Mutations in an antibody Fv modelled against a cupin type-2 domain-containing protein

The target is a cupin type-2 domain-containing protein from Anaerolineae.

Target sequence, possibly one domain of the protein: MKESEVMIKTETVRVRIMSLEPRETADWHYHTEVTDDIFCLTGTIMVRMKEPDEAVELTPGKRCRIKPRRTHQLENPDEETATYLLIQGVGKYDFNVAGI

Starting Fv, numbered sequentially along each chain: VH: EVQLQESGPSLVKPSQTLSLTCSVTGDSITSRYWSWIRKFPGNKLEYMGYITHKGDTYYHPSLKSRISITRDTSKNQHYLQLSSVTTEDTATYYCANHPGVYWGEGTLVTVSA VL: DIVLTQSPATLSVTPGDSVSLSCRASQSIVLALHWYQQKSHESPRLLIKYAYILESGIPSRFSGSGSGTDFTLSINSVETEDFGMYFCQQRDQKHQTFGGGTKLEIK

Co-folded model of the target and the binder:
């Protein structure tokens, strides 16, 4: 996934426009403090989450909220570039790849 | 509405190259990913590979040495080539968009001496 | 490769029966499981994506469930047009695989 615009960046809040190329999958990860609010702008975004397993299809105008410590992955399941607004906060940002 | 149609020879001799065309109408082939899938006798489906909207390809590892997927954007077509065929390559061949929403009608290709 | 095992191989039913078809993955695929129908002399038709999301235009008698490695396609009150082959597919990674299929046939 690619950051195409940073709108707000403070110590506790990040607001960015992100993009996913066709069929691109992002890493499974979680955040310890920030909540993710994901708003689909163009194309299609699939958000998959663990514990419990959940899959949410976001088309333009739809949104998904992901609480801290919930492991998730974003994917563009479609054949067009997808873009989304990502609001992360309030809290200290981190990015934890979900391996073991 | 997007429509796909496979075309090519229905009979190919062993050791020859199987060549198929997928003709697409209702959308540009440069706006989607396109896949080839085949169905063997006995109803077994095998995913063969895909071509991206930019022309990059992915091939199933078992076919990688024999398969080629290409395109001609001016004709709005993409192509499957499978070299060194054997009777085990006898199948119905489908083209589809990558998510599997639009499928061609399929074309039976028999490999026989 | 992620192996998908479908069961039963054949299911014989009378129209109006409710049925469940099983697909088991060799490893967790976190709902990246899709269901297709293929009738005689037709191309595959996508029914359900991501285990439980119904594709546009598919009748509501079809539903999907499951997680992890165990997935189920359910048909509530089978209609005569529902007979045919049903395949599961995983698309968790670039390397997609299909199950061996379940034939739904009239008793």
């Amino acid at each position: 996934m690619k950051e195409s615009e940073v709108m707000i960046k403070t110590e506790t809040v990040r607001v960015r426009i992100m993009s996913l190329e066709p069929r691109e999958t992002a890493d499974w990860h979680y955040h310890t403090e920030v909540t993710d609010d994901i708003f689909c702008l163009t194309g299609t975004i699939m958000v998959r989450m663990k514990e419990p397993d959940e899959a949410v299809e976001l088309t333009p105008g739809k949104r998904c909220r992901i609480k801290p410590r919930r492991t998730h992955q974003l994917e563009n399941p479609d054949e067009e570039t997808a873009t989304y607004l990502l609001i992360q906060g309030v809290g200290k940002y981190d990015f934890n790849v979900a391996g073991i | 509405e997007v429509q796909l149609q496979e075309s090519g020879p229905s009979l190919v001799k062993p050791s020859q190259t199987l060549s198929l065309t997928c003709s697409v109408t209702g959308d540009s082939i440069t706006s989607r990913y396109w896949s080839w899938i085949r169905k063997f006798p006995g109803n077994k489906l095998e995913y063969m590979g895909y071509i991206t909207h930019k022309g990059d390809t992915y091939y199933h590892p078992s076919l990688k040495s024999r398969i080629s997927i290409t395109r001609d954007t001016s004709k709005n077509q993409h192509y499957l080539q499978l070299s060194s065929v054997t009777t085990e390559d006898t199948a119905t061949y489908y083209c589809a968009n990558h998510p599997g929403v639009y499928w061609g009608e399929g074309t039976l290709v028999t490999v026989s001496a | 490769d992620i192996v998908l095992t479908q069961s039963p191989a054949t299911l014989s039913v009378t129209p109006g029966d409710s049925v469940s078809l099983s697909c088991r993955a060799s490893q967790s695929i976190v709902l990246a499981l899709h269901w297709y129908q293929q009738k005689s002399h037709e191309s595959p038709r996508l029914l359900i994506k991501y285990a439980y999301i119904l594709e546009s235009g598919i009748p509501s008698r079809f539903s999907g469930s499951g997680s992890g490695t165990d997935f189920t396609l359910s048909i509530n009150s089978v209609e005569t047009e529902d007979f045919g082959m049903y395949f599961c597919q995983q698309r968790d990674q670039k390397h997609q695989t299909f199950g061996g299929g379940t034939k739904l046939e009239i008793k």

All structures and effects on binding are computed, and none has been measured.

Mutant 1. Light-chain L to V at position 31, together with light-chain Y to N at position 50, is expected to reduce affinity relative to the starting design. L31 in CDR-L1 lies against target D53, E54 and A55, while Y50 in CDR-L2 covers target M46 and R48 and hydrogen bonds to E75. The mutant cannot be placed reliably on the target. Both replacements are smaller and may fall short of these surfaces, but their effects cannot be separated.

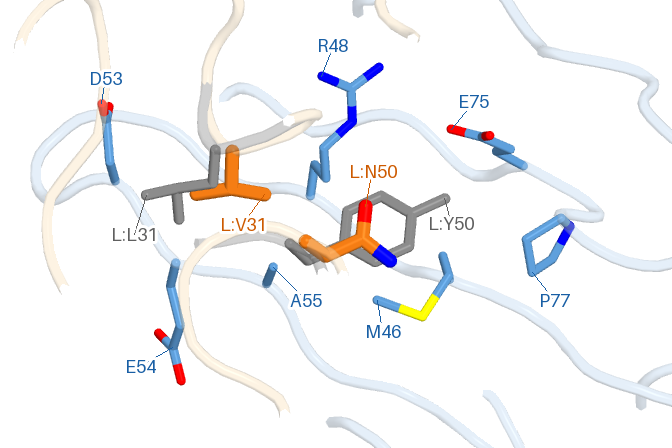
Light-chain L to V at position 31 and Y to N at position 50, laid onto the earlier pose near target M46, R48, D53, A55 and E75, with old side chains gray, new ones orange and target residues blue. In every panel, a dashed line is a polar contact in that particular model; the discussion ignores those that don't recur across predictions.

Mutant 2. Light-chain V to I at position 30 is expected to lower affinity. V30 rests against target W28 and K50, and its backbone hydrogen bonds to target R48. With isoleucine the binding geometry is uncertain. Because the mutation adds only one carbon, the result suggests a snug site with little spare room.

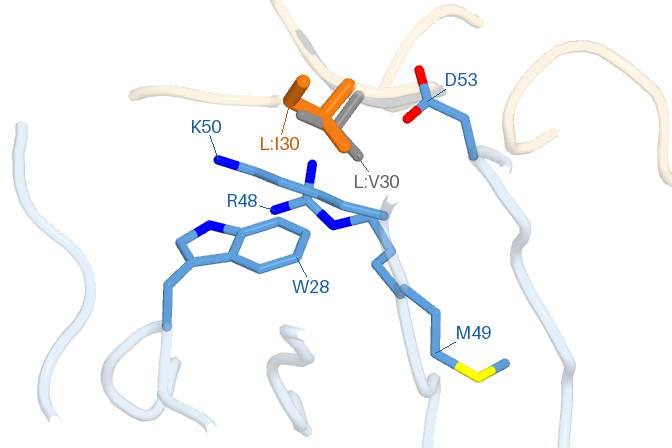
Light-chain V to I at position 30, with target W28, R48, K50 and D53.

Mutant 3. For heavy-chain R to N at position 32, a large reduction in affinity is expected. R32 in CDR-H1 lies along E79, in a target loop, and forms a salt bridge with it. No dependable pose emerges for the mutant. Asparagine is shorter and neutral, so the loss of the charge pair is a likely cause.

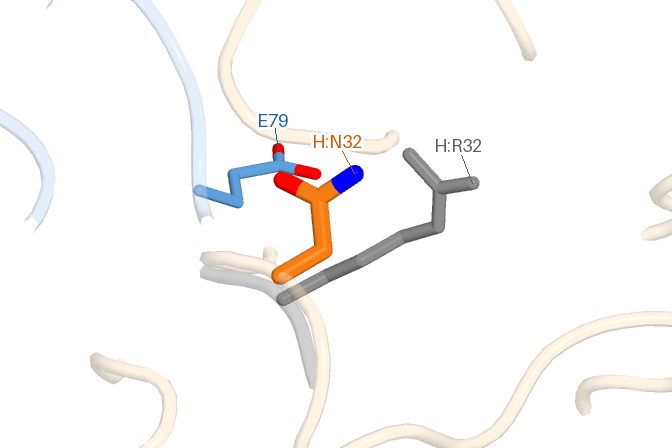
Heavy-chain R to N at position 32, laid onto the earlier pose beside target E79.

Mutant 4. Light-chain I to L at position 53 is expected to reduce affinity. I53 in CDR-L2 only grazes target M46, A55 and E57, and the leucine mutant has no well-defined pose. Such light contacts do not explain the result, although moving the side-chain branch could alter the local shape of the loop.

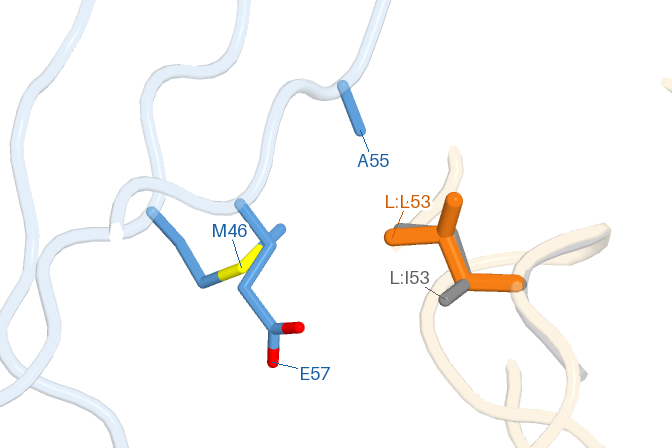
Light-chain I to L at position 53, with target M46, A55 and E57.

Mutant 5. Combining light-chain V to N at position 30 with light-chain D to W at position 92 is expected to reduce affinity sharply. V30 provides a nonpolar surface for target W28 and K50, and D92 in CDR-L3 forms a salt bridge with target R48. The mutant's placement is unresolved. Asparagine brings a polar group into the valine site, and tryptophan replaces a negative charge with a bulky ring; either could be responsible.

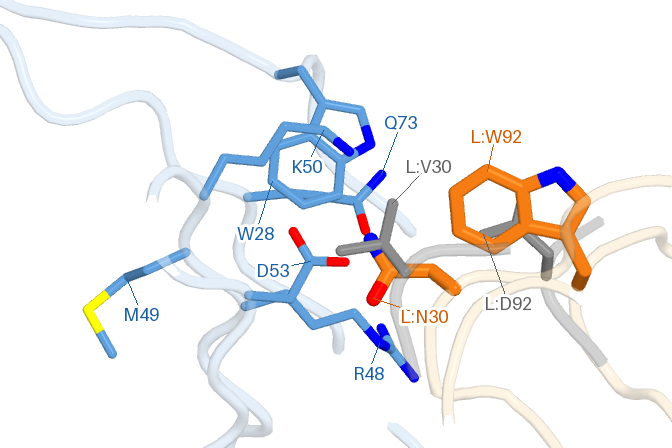
Light-chain V to N at position 30 and D to W at position 92, with target W28, R48 and K50.

Mutant 6. With heavy-chain Y to H at position 33, affinity is expected to stay about the same. Y33 in CDR-H1 hydrogen bonds to the backbone of target P22 and touches P22, R23 and E79. Histidine keeps that bond but packs only against R23. Elsewhere, heavy-chain H53 and light-chain V30 and Y50 gain packing against target E21, D53 and E75, respectively. Heavy-chain H98 loses its hydrogen bond to target R23, light-chain K49 its salt bridge to E57, and light-chain S67 its contact with D53. These changes appear to balance, and the starting design remains the best design so far.

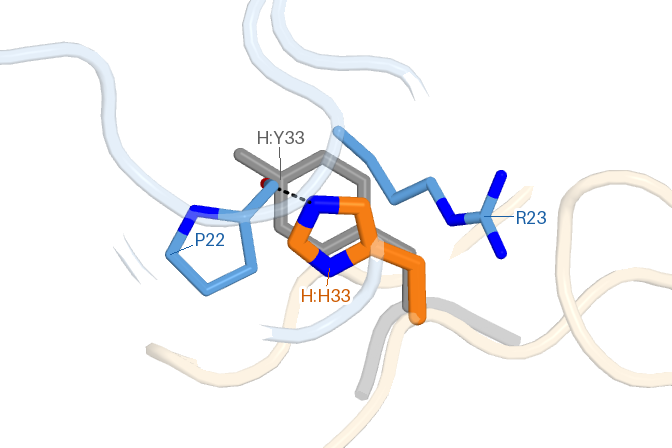
Heavy-chain Y to H at position 33, with the old binder laid onto the new pose beside target P22 and R23.

Mutant 7. Heavy-chain N to H at position 97, paired with light-chain L to Q at position 31, is expected to cause a large drop in affinity. N97 in CDR-H3 makes only glancing contact with target E79, whereas L31 packs along target D53 to A55. The mutant finds no convincing pose. A polar amide may substitute poorly for the leucine surface, although the larger ring at heavy-chain position 97 could also contribute.

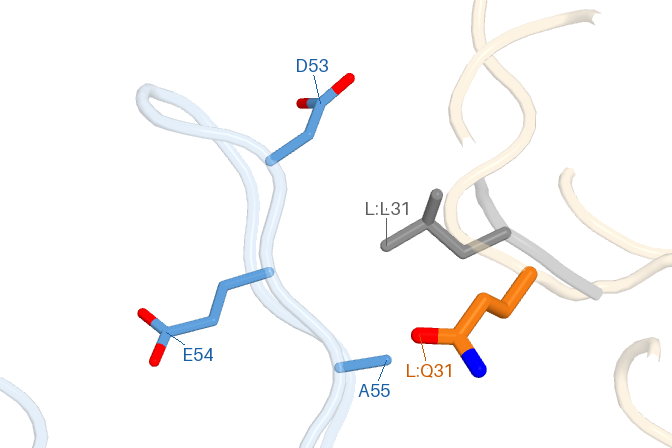
Light-chain L to Q at position 31, with target D53, E54 and A55.

Mutant 8. A steep fall in affinity is expected from heavy-chain R to A at position 32 together with heavy-chain P to E at position 99. Both original residues contact target E79, R32 through packing and a salt bridge and P99 through packing from CDR-H3. The mutant's orientation is uncertain. The pair removes a positive charge and adds a negative one near a glutamate, which is plausibly unfavorable and agrees with mutant 3. Losing proline may also loosen the loop.

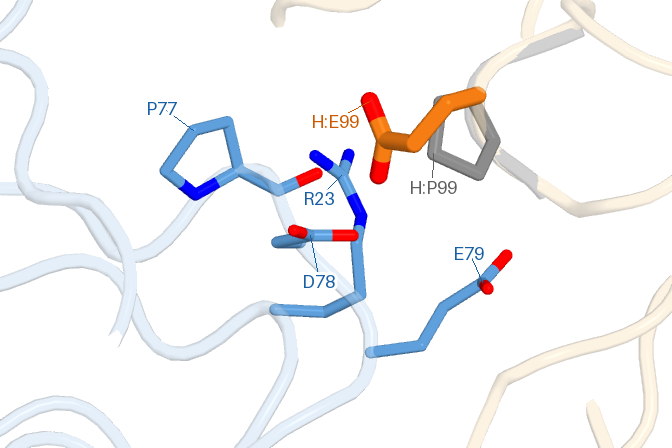
Heavy-chain P to E at position 99, laid onto the earlier pose near target R23, P77, D78 and E79.

Mutant 9. Light-chain I to W at position 29 is expected to reduce affinity greatly. I29 engages target R48 through a backbone hydrogen bond, and the mutant yields no trustworthy pose. The side chain at this part of CDR-L1 commonly points inward and supports the loop, so tryptophan may distort the backbone that meets R48.

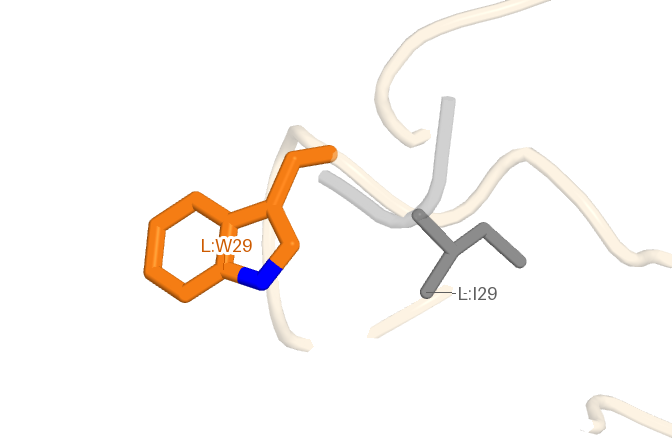
Light-chain I to W at position 29, laid onto the earlier pose, with no target residue close enough to be drawn.

Mutant 10. Light-chain L to I at position 31 and light-chain Y to W at position 52 are together expected to reduce affinity substantially. L31 lies on target D53 to A55, and Y52 in CDR-L2 hydrogen bonds to the backbone of A55. The mutant's contacts cannot be assigned with confidence. Isoleucine branches closer to the backbone than leucine, and tryptophan lacks the tyrosine hydroxyl, so either mutation might spoil the fit to this stretch.

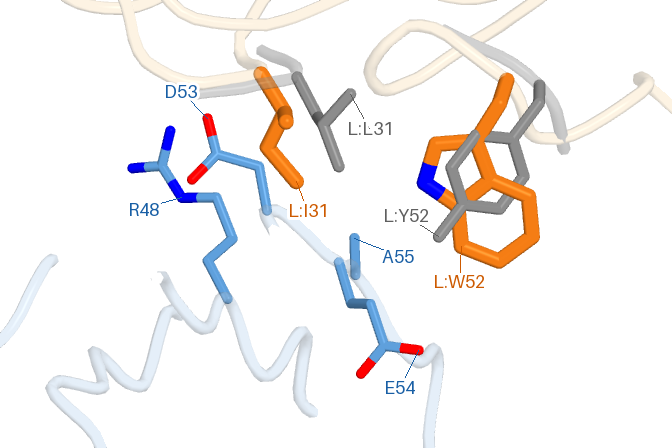
Light-chain L to I at position 31 and Y to W at position 52, with target R48, D53, E54 and A55.

Mutant 11. Heavy-chain S to K at position 31, with heavy-chain H to G at position 98, is expected to enhance affinity. Lysine, like serine, only brushes target E79. H98 packs against and hydrogen bonds to target R23, whereas glycine makes faint contact with R23 and E79. Heavy-chain Y33 also loses packing on target P22, and light-chain S67 on target D53. The contacts therefore do not explain the gain. Lysine may add attraction to the acidic surface, or glycine may let CDR-H3 relax, but neither is tested alone. Both mutations are carried into the new best design so far.

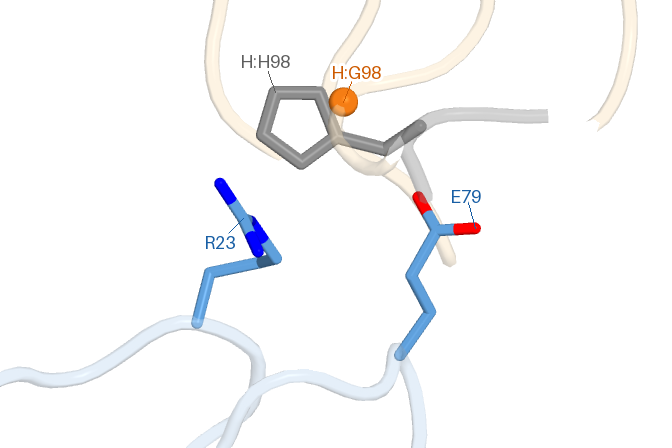
Heavy-chain H to G at position 98, with target R23 and E79.

Mutant 12. Light-chain R to Q at position 91 is expected to enhance affinity over mutant 11. R91 in CDR-L3 holds a positive charge close to target R23, whereas glutamine is neutral and just grazes it. No substantial contact is added, so relief of like-charge repulsion is the probable explanation. The mutation is retained.

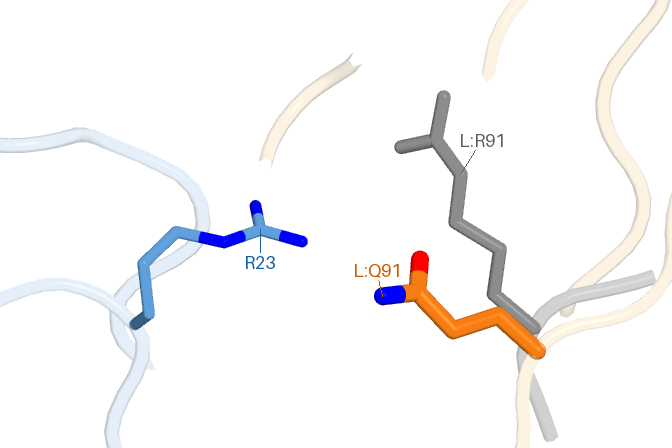
Light-chain R to Q at position 91, with target R23.

Mutant 13. From light-chain L to M at position 31 together with light-chain D to E at position 92, higher affinity than that of mutant 12 is expected. Methionine preserves the packing along target D53, E54 and A55. D92 has no persistent target contact in mutant 12, but E92 forms a salt bridge with target R48 and a hydrogen bond to target W28. Light-chain S28 also gains a hydrogen bond to target D53. The longer reach of glutamate is a plausible source of the gain, although flexible methionine may share the credit. This mutant becomes the best design so far.

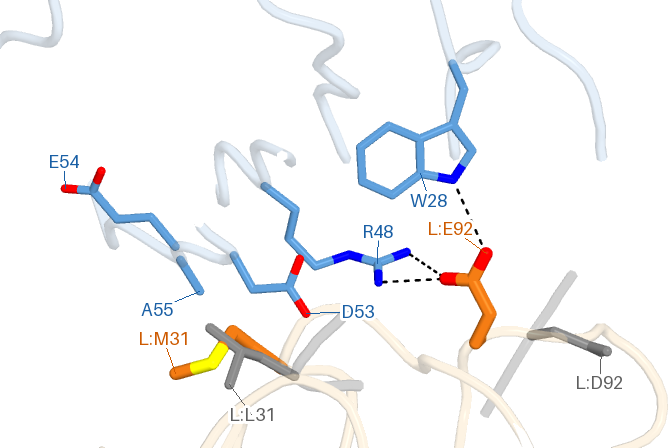
Light-chain L to M at position 31 and D to E at position 92, with target W28, R48, D53, E54 and A55.

Mutant 14. Heavy-chain Y to A at position 33 plus heavy-chain N to Y at position 97 is expected to reduce affinity markedly relative to mutant 13. In that design Y33 packs only on target R23, a contact alanine keeps, and N97 now packs on and hydrogen bonds to target E79. Y97 does the same and also bonds to the E79 backbone, as does heavy-chain R32. However, heavy-chain G98 loses a backbone hydrogen bond to target R23, heavy-chain P99 leaves E79, and light-chain S28 loses its bond to target D53. The larger ring may displace CDR-H3, or alanine may fill its site poorly. Here, added hydrogen bonds do not translate into a better design.

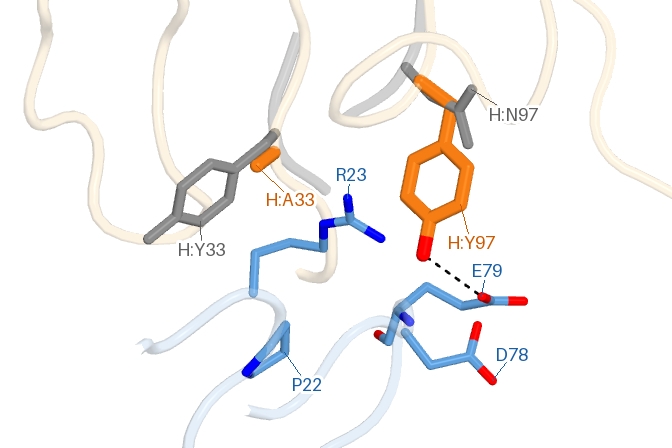
Heavy-chain Y to A at position 33 and N to Y at position 97, with target P22, R23, D78 and E79.

Mutant 15. Heavy-chain Y to Q at position 33 is expected to enhance affinity over mutant 13. Both side chains pack against target R23, so the contacts do not account for the difference. Together with the neutral result for histidine, this suggests that the site does not need a ring and may suit a flexible, uncharged polar residue. Q33 joins the best design so far.

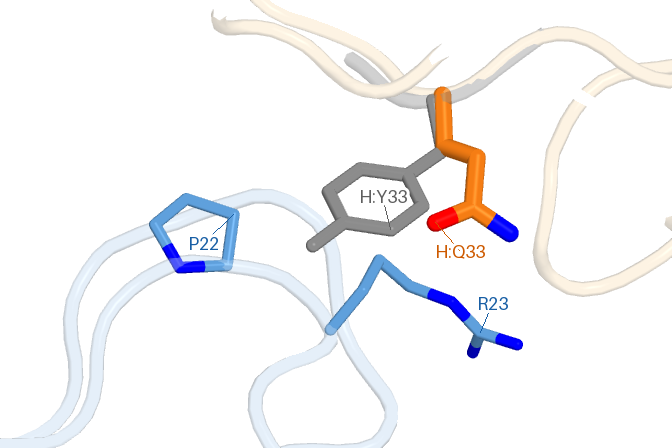
Heavy-chain Y to Q at position 33, with target P22 and R23.

Mutant 16. Heavy-chain K to Y at position 54 is expected to leave affinity far below that of mutant 15. K54 in CDR-H2 forms a salt bridge with target E21, which tyrosine replaces with a hydrogen bond. Light-chain V30 also loses contact with target K50, and light-chain E92 its bond to target W28. The charge pair probably helps hold the whole Fv in position, a role that a neutral hydroxyl does not appear to fill.

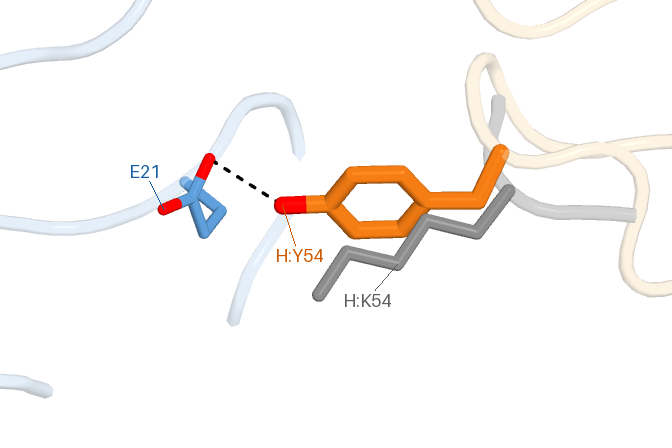
Heavy-chain K to Y at position 54, with target E21.

Mutant 17. For light-chain M to Q at position 31, a large loss of affinity relative to mutant 15 is expected. M31 spans target D53, E54 and A55, but glutamine packs only on A55, and the Fv shifts. In the heavy chain, R32 moves from target E79 to P22, H53 moves from target P22 to E21 and E24, and Q33 leaves target R23. Since methionine and glutamine are similar in length, nonpolar character seems to matter here, consistent with mutant 7.

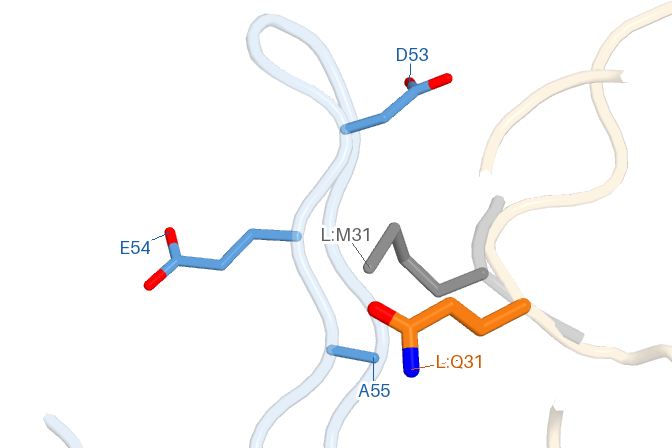
Light-chain M to Q at position 31, with target D53, E54 and A55.

Mutant 15 is the best design overall, with a confidently modelled interface and an expected affinity far above that of the starting design. It carries heavy-chain S to K at position 31, Y to Q at position 33 and H to G at position 98, and light-chain L to M at position 31, R to Q at position 91 and D to E at position 92.

Final Fv: VH: EVQLQESGPSLVKPSQTLSLTCSVTGDSITKRQWSWIRKFPGNKLEYMGYITHKGDTYYHPSLKSRISITRDTSKNQHYLQLSSVTTEDTATYYCANGPGVYWGEGTLVTVSA VL: DIVLTQSPATLSVTPGDSVSLSCRASQSIVMALHWYQQKSHESPRLLIKYAYILESGIPSRFSGSGSGTDFTLSINSVETEDFGMYFCQQQEQKHQTFGGGTKLEIK

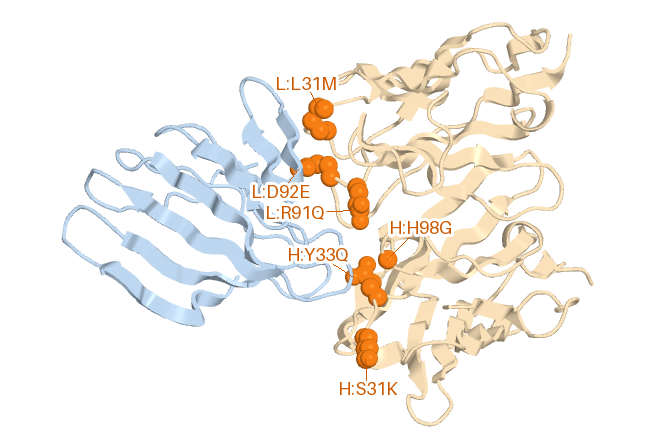
The final complex, with the target pale blue, the binder pale orange and side chains that differ from the start as orange spheres.

On the heavy-chain side, the predictions favor matching the charges of the target loops. Heavy-chain R32 and K54 supply long, positive side chains for target E79 and E21, with heavy-chain N97 and P99 also meeting E79. Near target R23, neutral residues are preferred: glutamine at heavy-chain position 33 and light-chain position 91, accompanied by the backbone of heavy-chain G98.

On the light-chain side, the predictions favor close-fitting nonpolar residues around the target strands. Light-chain I29 and V30 present backbone to target R48, with the compact valine against W28 and K50. Light-chain position 31 suits methionine or leucine along target D53 to A55, and position 92 suits a glutamate that reaches R48 and W28. The favored design also keeps light-chain Y50 over target M46, R48 and E75, Y52 at the A55 backbone, and I53 against M46 and E57.

The predictions argue against neutralizing heavy-chain position 32 or 54, returning a positive charge to light-chain position 91, enlarging light-chain position 29 or 30, and placing a polar amide at light-chain position 31.